The target was a YdhG-like domain-containing protein from Bacteroidota.

Target sequence: MEIDQYINTLSETEQEVIRQFRKAITENDNTVSESFGKFMSNPNAISFNEQGVFKYGLTVAKNYISFHSLVIYTNPELMEELKLKLPKAKFQKGCINFKTLDEFPASVLAEHIQASSKIDFSPMINRYLKKK

Starting binder sequence: GFSELSPEVKRRLRRLVRKNPDNPEKFAEEAVRLLEKEGIDKDDIKHSGGSMYLYLRYLDVRSGEDDEEEEEQ

Predicted starting complex, target first:
Amino acid sequence: MEIDQYINTLSETEQEVIRQFRKAITENDNTVSESFGKFMSNPNAISFNEQGVFKYGLTVAKNYISFHSLVIYTNPELMEELKLKLPKAKFQKGCINFKTLDEFPASVLAEHIQASSKIDFSPMINRYLKKK
Amino acid sequence: GFSELSPEVKRRLRRLVRKNPDNPEKFAEEAVRLLEKEGIDKDDIKHSGGSMYLYLRYLDVRSGEDDEEEEEQ
Repeated sequence: MEIDQYINTLSETEQEVIRQFRKAITENDNTVSESFGKFMSNPNAISFNEQGVFKYGLTVAKNYISFHSLVIYTNPELMEELKLKLPKAKFQKGCINFKTLDEFPASVLAEHIQASSKIDFSPMINRYLKKK
Repeated sequence: GFSELSPEVKRRLRRLVRKNPDNPEKFAEEAVRLLEKEGIDKDDIKHSGGSMYLYLRYLDVRSGEDDEEEEEQ
């Protein structure tokens, strides 16, 4: 299934979130390439990869949307900044669960991605490639 | 959830990674079945922090850097 076909199966609210979040990520981190499909146990993940290694992700569950980031997982200061800006979102391991743009505005994501893009991701890339 | 996995479950996850060093999706499929048998909700494994936990576990074991337990977040 192509990504556009997948997005058309979502609610209008979910489609608008995904559209704005995809734009916020790709406009603010020029190192990533988008892909769509199975990621680990999730069959329908929108992934943003640096040098082919997963960096950010967007997934849609029955009752919420999730933003995933290896950067916030490995950089707790960035996670704490998001918690201050997103009091209505739910935080887990490198994941932020939310339902609407009111809970997670795209402008907040854009600022976060700008900060994330300045962090050297090569340690994670090297770990994926079995390098130091 | 993932806050406390037994040492036996962690060893089985390590073995699953080593059986599938270049196939993370097959590792993930087998890991989901294992974790469901341990009582962890499939949706938590797939969507919340579970996929990230499994991915980091996969990377750590595959690289030979598995020197500590994954801590809860």

Every structure and binding outcome described here was computed, not measured.

Round 1 tested p.Tyr55Val/p.Leu59Lys in the binder's third helix. Tyr55 had rested against target Phe39, Met40, Phe54, Leu70 and Tyr128, and binder Leu59 against that same Tyr128. This variant's predicted binding was weaker than that of the starting design, which was kept. The variant could not be placed reliably. Shrinking an aromatic residue and adding a charge probably suited this hydrophobic surface poorly, though the two effects were not separated.

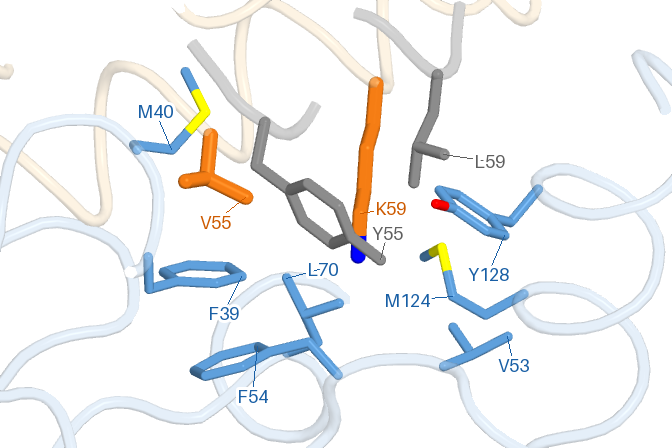
Close-up of p.Tyr55Val/p.Leu59Lys, with old side chains in gray, new ones in orange, and target residues, including Phe39, Phe54, Leu70 and Tyr128, in blue. These views use one predicted model apiece and draw its polar contacts as dashes; the text goes by what most predictions agree on, which may be fewer bonds.

Round 2 introduced p.Ser51Pro/p.Gln73Phe. Binder Ser51, in the third helix, had hydrogen-bonded to target Ser41, while the binder's terminal Gln73 had no lasting contact. With these mutations, binding was expected to increase relative to the starting design, and both were carried forward. Pro51 lay against target Phe39, and binder Glu25 gained contacts with target Phe39 and the Ser41 backbone. Binder Phe73 found no steady partner, making nonpolar packing by proline the likelier, but unproven, cause.

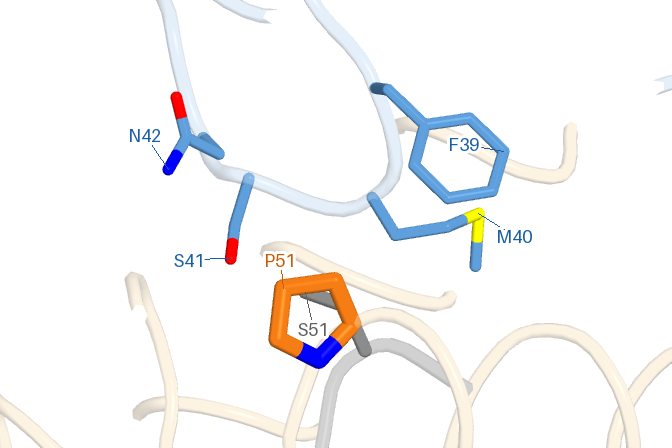
The p.Ser51Pro site with target Phe39, Met40, Ser41 and Asn42.

Round 3 made p.Lys46Tyr/p.Leu56Lys in the third helix. Lys46 had touched target Ser41 and formed a backbone hydrogen bond to Asn42, and binder Leu56 had met target Leu70 and Tyr73. Under this variant, interaction was predicted to be strongly disfavoured compared with the best design so far, and the pair was dropped. No dependable pose emerged. Burying lysine in a hydrophobic contact was a plausible cost, although the tyrosine may have contributed.

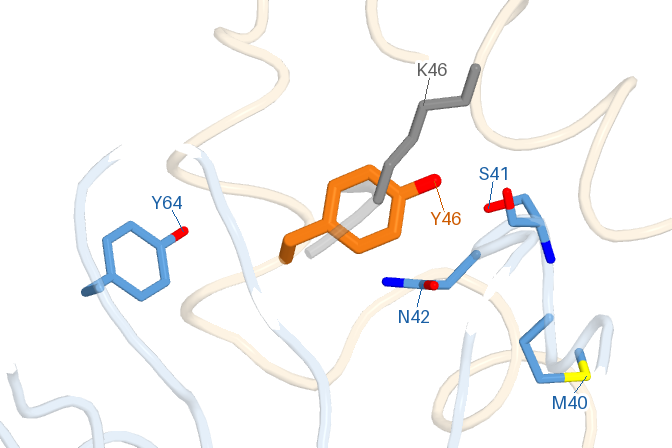
The p.Lys46Tyr site, laid onto the earlier design's pose, with target Ser41, Asn42 and Tyr64.

Round 4 tested p.Asp60Leu, replacing a third-helix aspartate that had formed a salt bridge with target Arg127. The variant's modelled binding was stronger than that of the best design so far, and the mutation was retained. Leu60 leaned against the same arginine, while binder Ser48 lost its packing with target Tyr64. Arginine has a nonpolar stem as well as a charged tip, and covering it may have been worth more than an exposed ion pair.

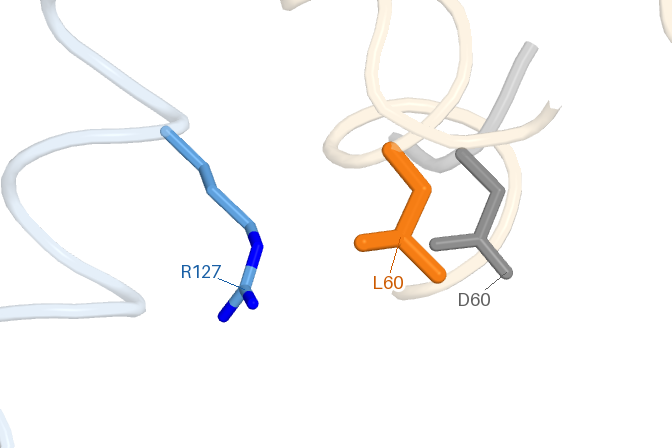
The p.Asp60Leu site with target Arg127.

Round 5 introduced p.Pro24Met in the second helix, where the proline had touched target Met40. Binding was expected to decrease sharply relative to the best design so far, and the mutation was discarded. Met24 reached target Phe39 and Met40. Binder Met52 also met Phe39, but binder Pro51 lost that contact, and binder Asp43 lost a hydrogen bond to target Tyr64. The larger residue may have crowded this patch or removed useful rigidity.

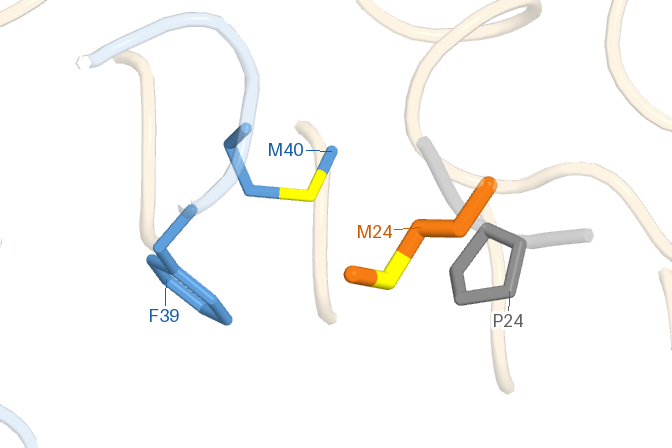
The p.Pro24Met site with target Phe39 and Met40.

Round 6 combined p.His47Gln/p.Ser63Glu in the third helix. His47 had hydrogen-bonded to target Asn42 and touched Ala61, while binder Ser63 had adjoined target Arg127 and Lys130. Interaction was predicted to be heavily disfavoured, and neither mutation was kept. Without a reliable pose, there were no contacts to explain the result.

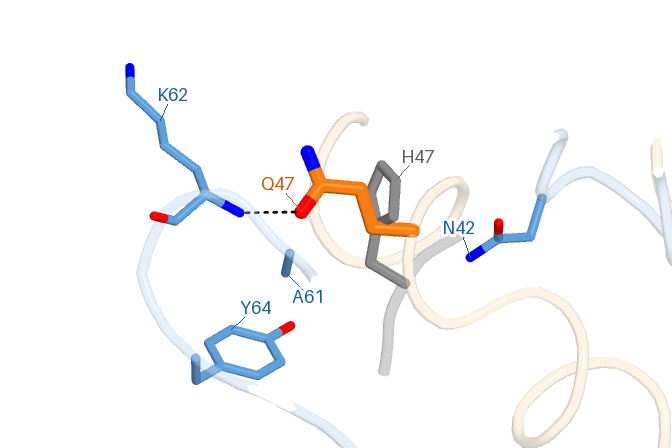
The p.His47Gln site with target Asn42, Ala61, Lys62 and Tyr64.

Round 7 tested p.Lys46Leu/p.His47Asn. Both old residues had hydrogen-bonded to target Asn42, the lysine through a backbone bond, and the histidine had also touched target Ala61. This variant's predicted binding was stronger than that of the best design so far, and both mutations were adopted. Both bonds and the Ala61 contact persisted. Binder Leu46 additionally met target Ser41, and binder Asn47 added packing with target Tyr64 and a backbone hydrogen bond to Ser66. Elsewhere, binder Pro51 reached target His68, and binder Met52 reached target Phe39 and Gly94. The compact asparagine may have let the helix sit closer, but neither mutation was tested alone.

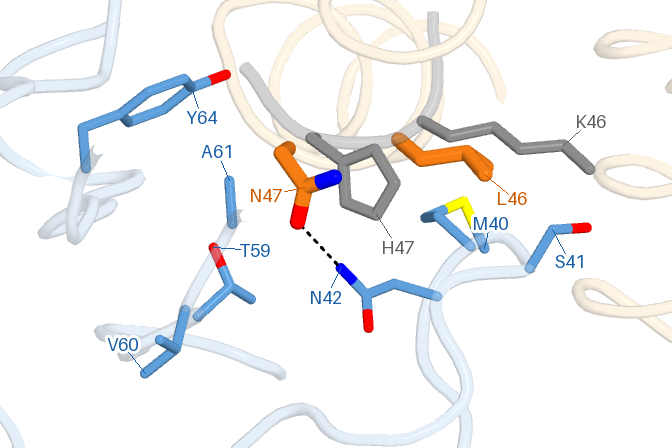
The p.Lys46Leu/p.His47Asn sites with target Ser41, Asn42, Ala61 and Tyr64.

Round 8 made p.Leu59Ile, where the leucine had contacted target Tyr128. Binding was expected to stay about level with the best design so far, so leucine remained. Ile59 touched target Met124, Arg127 and Tyr128, but binder Pro51 and Leu60 lost their contacts with target His68 and Arg127, respectively. A similar hydrophobic side chain seemed tolerated, with local gains perhaps offset elsewhere.

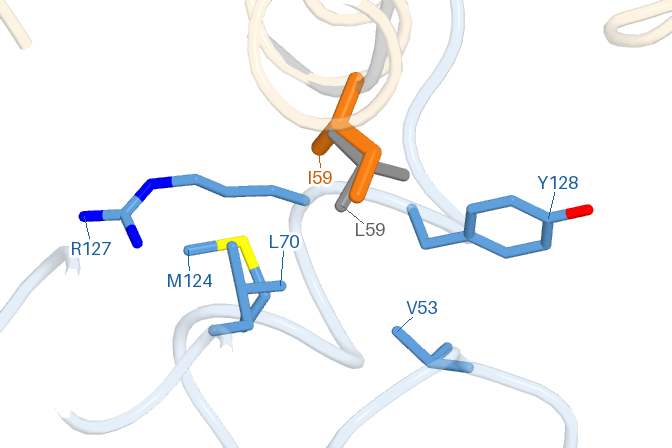
The p.Leu59Ile site with target Met124, Arg127 and Tyr128.

Round 9 introduced p.Ala28Leu/p.Gly49Leu. Second-helix Ala28 had sat against target Met40, and the binder's third-helix Gly49 had only grazed target Gln92, Lys93 and Cys95. Under this variant, interaction was computed to be strongly disfavoured, and the pair was rejected. Leu28 still met target Met40 and binder Leu49 brushed target Ser41, but the binder shifted, and its Glu25 lost contacts along target Lys38 to Met40. One or both positions probably lacked room for leucine.

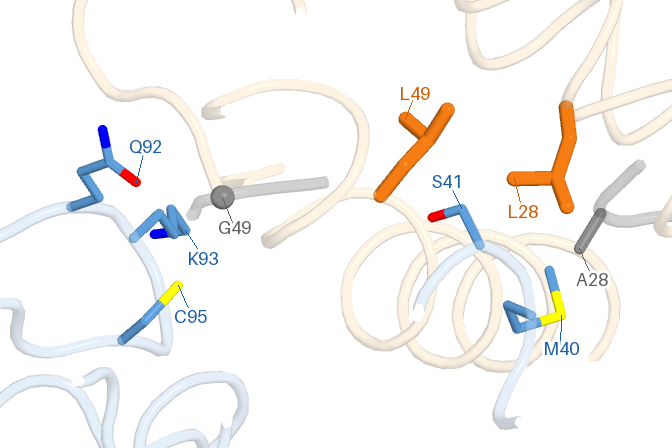
The p.Ala28Leu/p.Gly49Leu sites with target Met40, Ser41, Gln92, Lys93 and Cys95.

Round 10 tested p.Leu59Pro, again replacing the leucine beside target Tyr128. Predicted binding was far weaker than that of the best design so far, and leucine stayed. Pro59 contacted target Arg127 instead, and binder Asp43 moved from target Tyr64 to Ala61 and Lys62. Proline lacks a backbone amide hydrogen and probably distorted this stretch of helix, even though it had been accommodated at binder position 51.

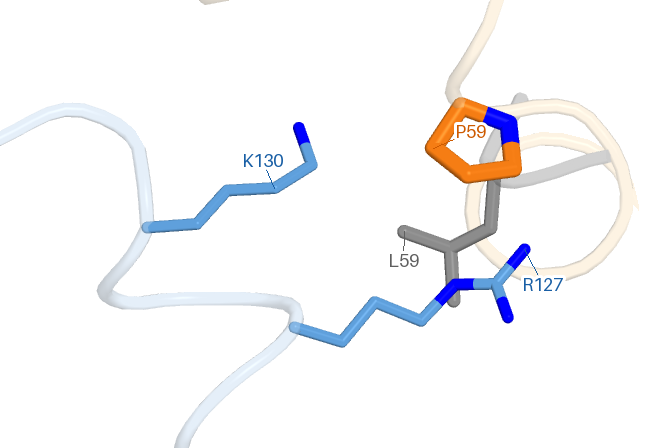
The p.Leu59Pro site with target Arg127 and Lys130, the old binder laid onto the new pose.

Round 11 made p.Arg62Asp late in the third helix. The arginine had hydrogen-bonded to the backbone of target Tyr128, lain against Lys131 despite their like charges, and shared a backbone hydrogen bond with Lys132. Binding was expected to fall steeply relative to the best design so far, and arginine was kept. Asp62 only skimmed target Arg127, and binder Asp22 lost its salt bridge to target Lys131. Although its charge complemented this basic region, aspartate apparently could not replace arginine's reach and hydrogen-bond donors.

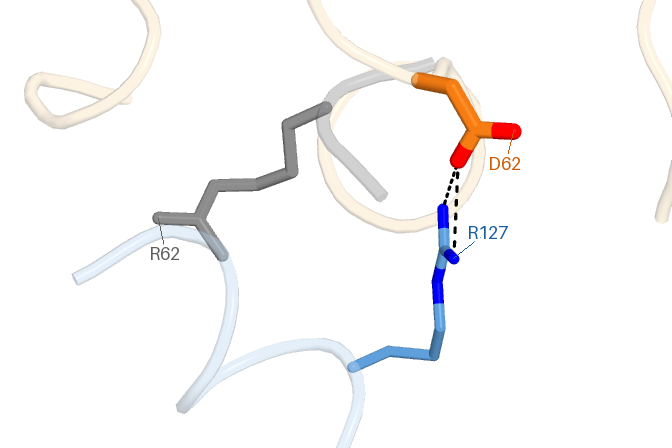
The p.Arg62Asp site with target Arg127, the old binder laid onto the new pose.

Round 12 combined p.Asp22Gly/p.Tyr55Ser. Asp22, in a binder loop, had paired with target Lys131. Binder Tyr55 had contacted target Phe39, Met40, Val53, Phe54 and Leu70 and hydrogen-bonded to the Phe54 backbone. Interaction was predicted to be greatly disfavoured, and both mutations were dropped. The binder shifted, its Gly22 made no lasting contact, and its Ser55 scarcely reached target Phe39 and Met40. Like round 1, this suggested that the patch needed a large ring, although the lost salt bridge may also have mattered.

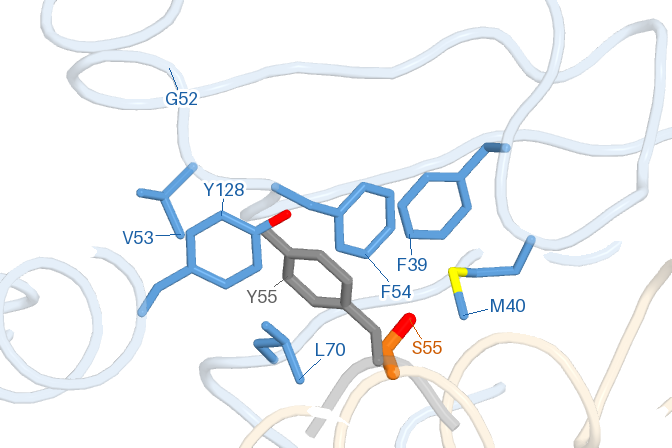
The p.Tyr55Ser site with target Phe39, Met40, Val53, Phe54 and Leu70.

Round 13 tested p.Leu59Glu/p.Ser63Phe, at residues that had touched target Tyr128 and Arg127, respectively. This variant's modelled binding was much weaker than that of the best design so far, and it was set aside. Glu59 still met target Tyr128, while binder Phe63 only brushed target Arg127 and Lys131. Binder Asp22 lost its salt bridge, and binder Met52 parted from target Phe39 and Ser69. Charge at a hydrophobic position, bulk at the helix end, or both could have been responsible.

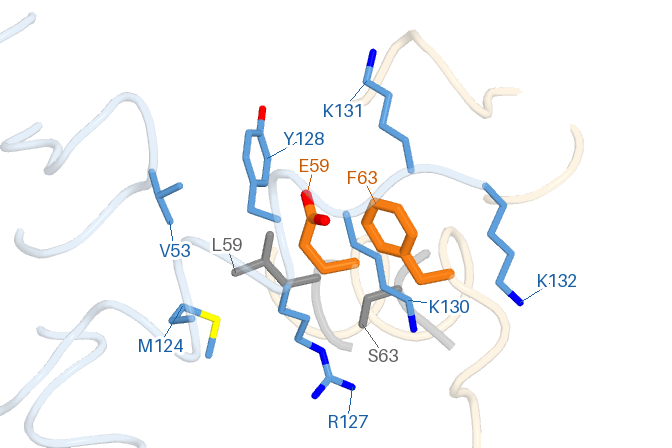
The p.Leu59Glu/p.Ser63Phe sites with target Met124, Arg127, Tyr128 and Lys131.

Round 14 introduced p.Asp22Met/p.Pro51Met. The aspartate had formed the salt bridge to target Lys131, and the proline had touched target Phe39 and His68. Binding was expected to decrease relative to the best design so far, and neither mutation was retained. Met22 hardly reached target Lys131, whereas binder Met51 spread across target Phe39, Met40, Phe54, Thr59 and His68. The broader packing seemingly did not make up for losing the ion pair, proline's rigidity, or both.

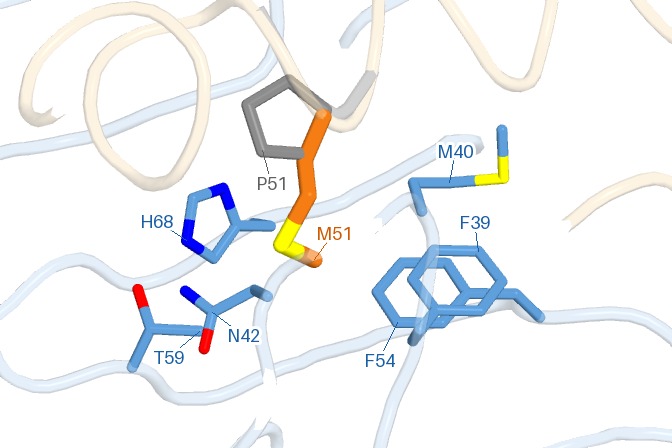
The p.Pro51Met site with target Phe39, Met40, Phe54, Thr59 and His68.

Round 15 made p.Pro24Tyr/p.Asn47His. Pro24 had lightly touched target Met40, and binder Asn47 had engaged target Asn42, Ala61, Tyr64 and Ser66. Under this variant, interaction was predicted to be strongly disfavoured, and the pair was discarded. His47 hydrogen-bonded to target Thr59 instead of Asn42 and kept the other contacts. Binder Tyr24 covered target Phe39 and Met40, while binder Pro51 and Asp43 lost target Phe39 and Tyr64, respectively. These losses echoed round 5, suggesting that replacing Pro24 was at least partly responsible.

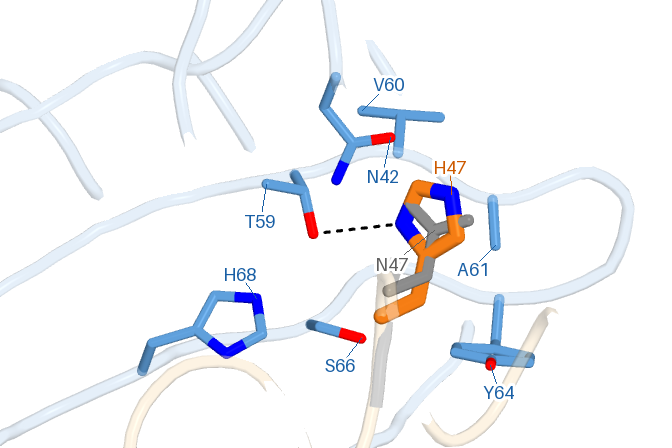
The p.Asn47His site with target Asn42, Thr59, Ala61, Tyr64 and Ser66.

Round 16 tested p.Ala28Leu/p.Tyr53Arg. Ala28 had rested on target Met40, and the binder's third-helix Tyr53 had grazed target Tyr73. Computed binding was far weaker than that of the best design so far, and the variant was rejected. Leu28 contacted target Met40 and Ser41, and binder Arg53 met target Lys93. Binder Glu25 lost target Lys38 and Phe39, as in round 9, which hinted at crowding by leucine, though placing arginine beside lysine could also have been costly.

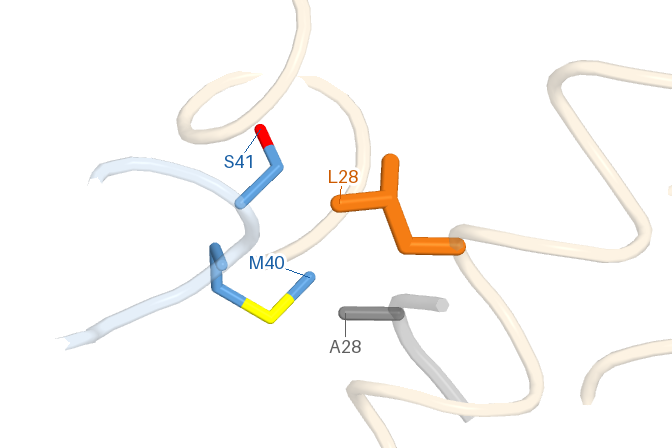
The p.Ala28Leu site with target Met40 and Ser41.

Round 17 introduced p.Ser63Tyr, where the serine had adjoined target Arg127. Binding was expected to drop greatly relative to the best design so far, and serine remained. Tyr63 kept that contact, but the binder lost its Asp22 salt bridge, its Asn47 bond to target Ser66 and its Pro51 contact with target His68. Despite new contacts from the second helix, the bulky ring appeared to unsettle distant parts of the interface.

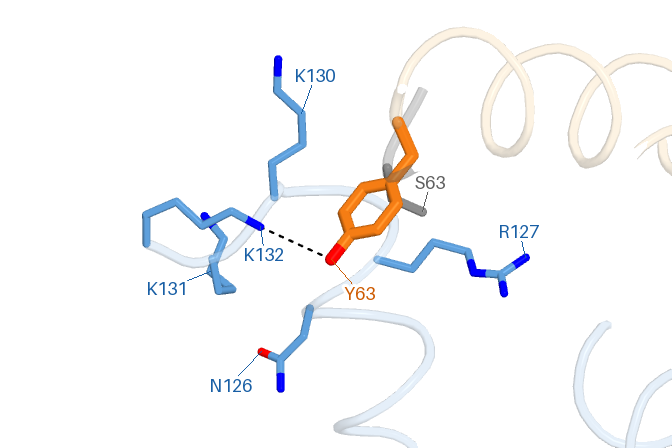
The p.Ser63Tyr site with target Arg127, Lys130 and Lys131.

Round 18 combined p.Glu25Asp/p.Arg62Glu. Second-helix Glu25 had lain along target Lys38, Phe39 and Met40 and hydrogen-bonded to the Met40 and Ser41 backbone. Binder Arg62 had held target Tyr128, Lys131 and Lys132. Interaction was predicted to be heavily disfavoured, and neither mutation was kept. Asp25 only just reached target Lys38, while binder Glu62 traded arginine's contacts for a salt bridge with target Arg127. Both positions lost hydrogen bonds to the target backbone, which probably outweighed the new ion pair.

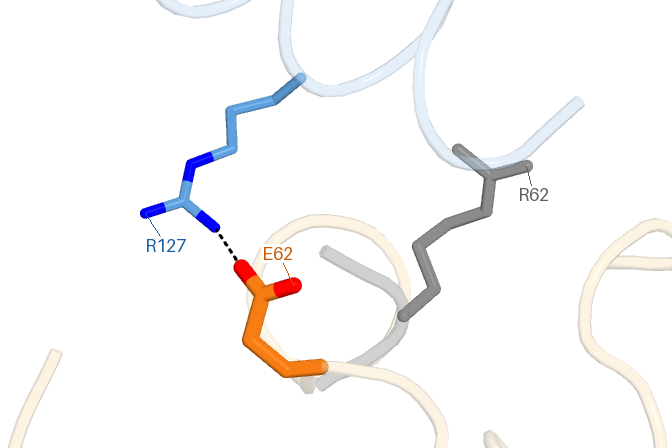
The p.Arg62Glu site with target Arg127, the old binder laid onto the new pose.

The best design overall came from round 7 and carried p.Lys46Leu/p.His47Asn/p.Ser51Pro/p.Asp60Leu/p.Gln73Phe. Its interface was modelled with confidence, and its predicted binding was far stronger than that of the starting design.

Final binder sequence: GFSELSPEVKRRLRRLVRKNPDNPEKFAEEAVRLLEKEGIDKDDILNSGGPMYLYLRYLLVRSGEDDEEEEEF

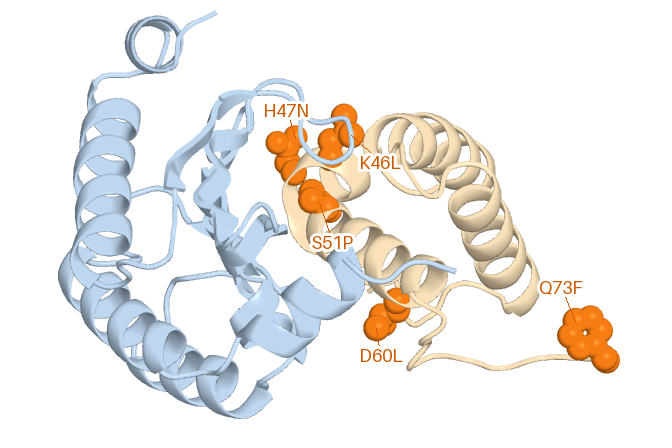
The whole final complex, with the target in pale blue, the binder in pale orange, and side chains that differ from the start as orange spheres.

The predictions favoured a binder with a hydrophobic helical face, on which Met52, Tyr55, Leu56 and Leu59 covered target Phe39, Met40, Phe54, Leu70, Tyr73 and Tyr128. A large aromatic residue appeared to suit binder position 55, and leucine or isoleucine suited 59. At 60, leucine was preferred to aspartate against target Arg127. Binder Leu46, Asn47 and Pro51, each gained in a paired mutation, supplied packing and hydrogen bonds around the target's Phe39 to Asn42 loop. Around this core, the predictions favoured keeping the long side chains of binder Glu25 and Arg62, which reached the target backbone, and an acidic residue at 22 facing target Lys131.

They argued against larger residues at binder positions 24 and 63, proline at 59 and an acidic residue at 62. On the evidence of paired mutations only, they also discouraged bulk at 28 and 49, small residues at 55, and charge at 56 or 59. Neither an opposite charge nor broader local contact was enough to improve predicted binding when established contacts were lost in exchange.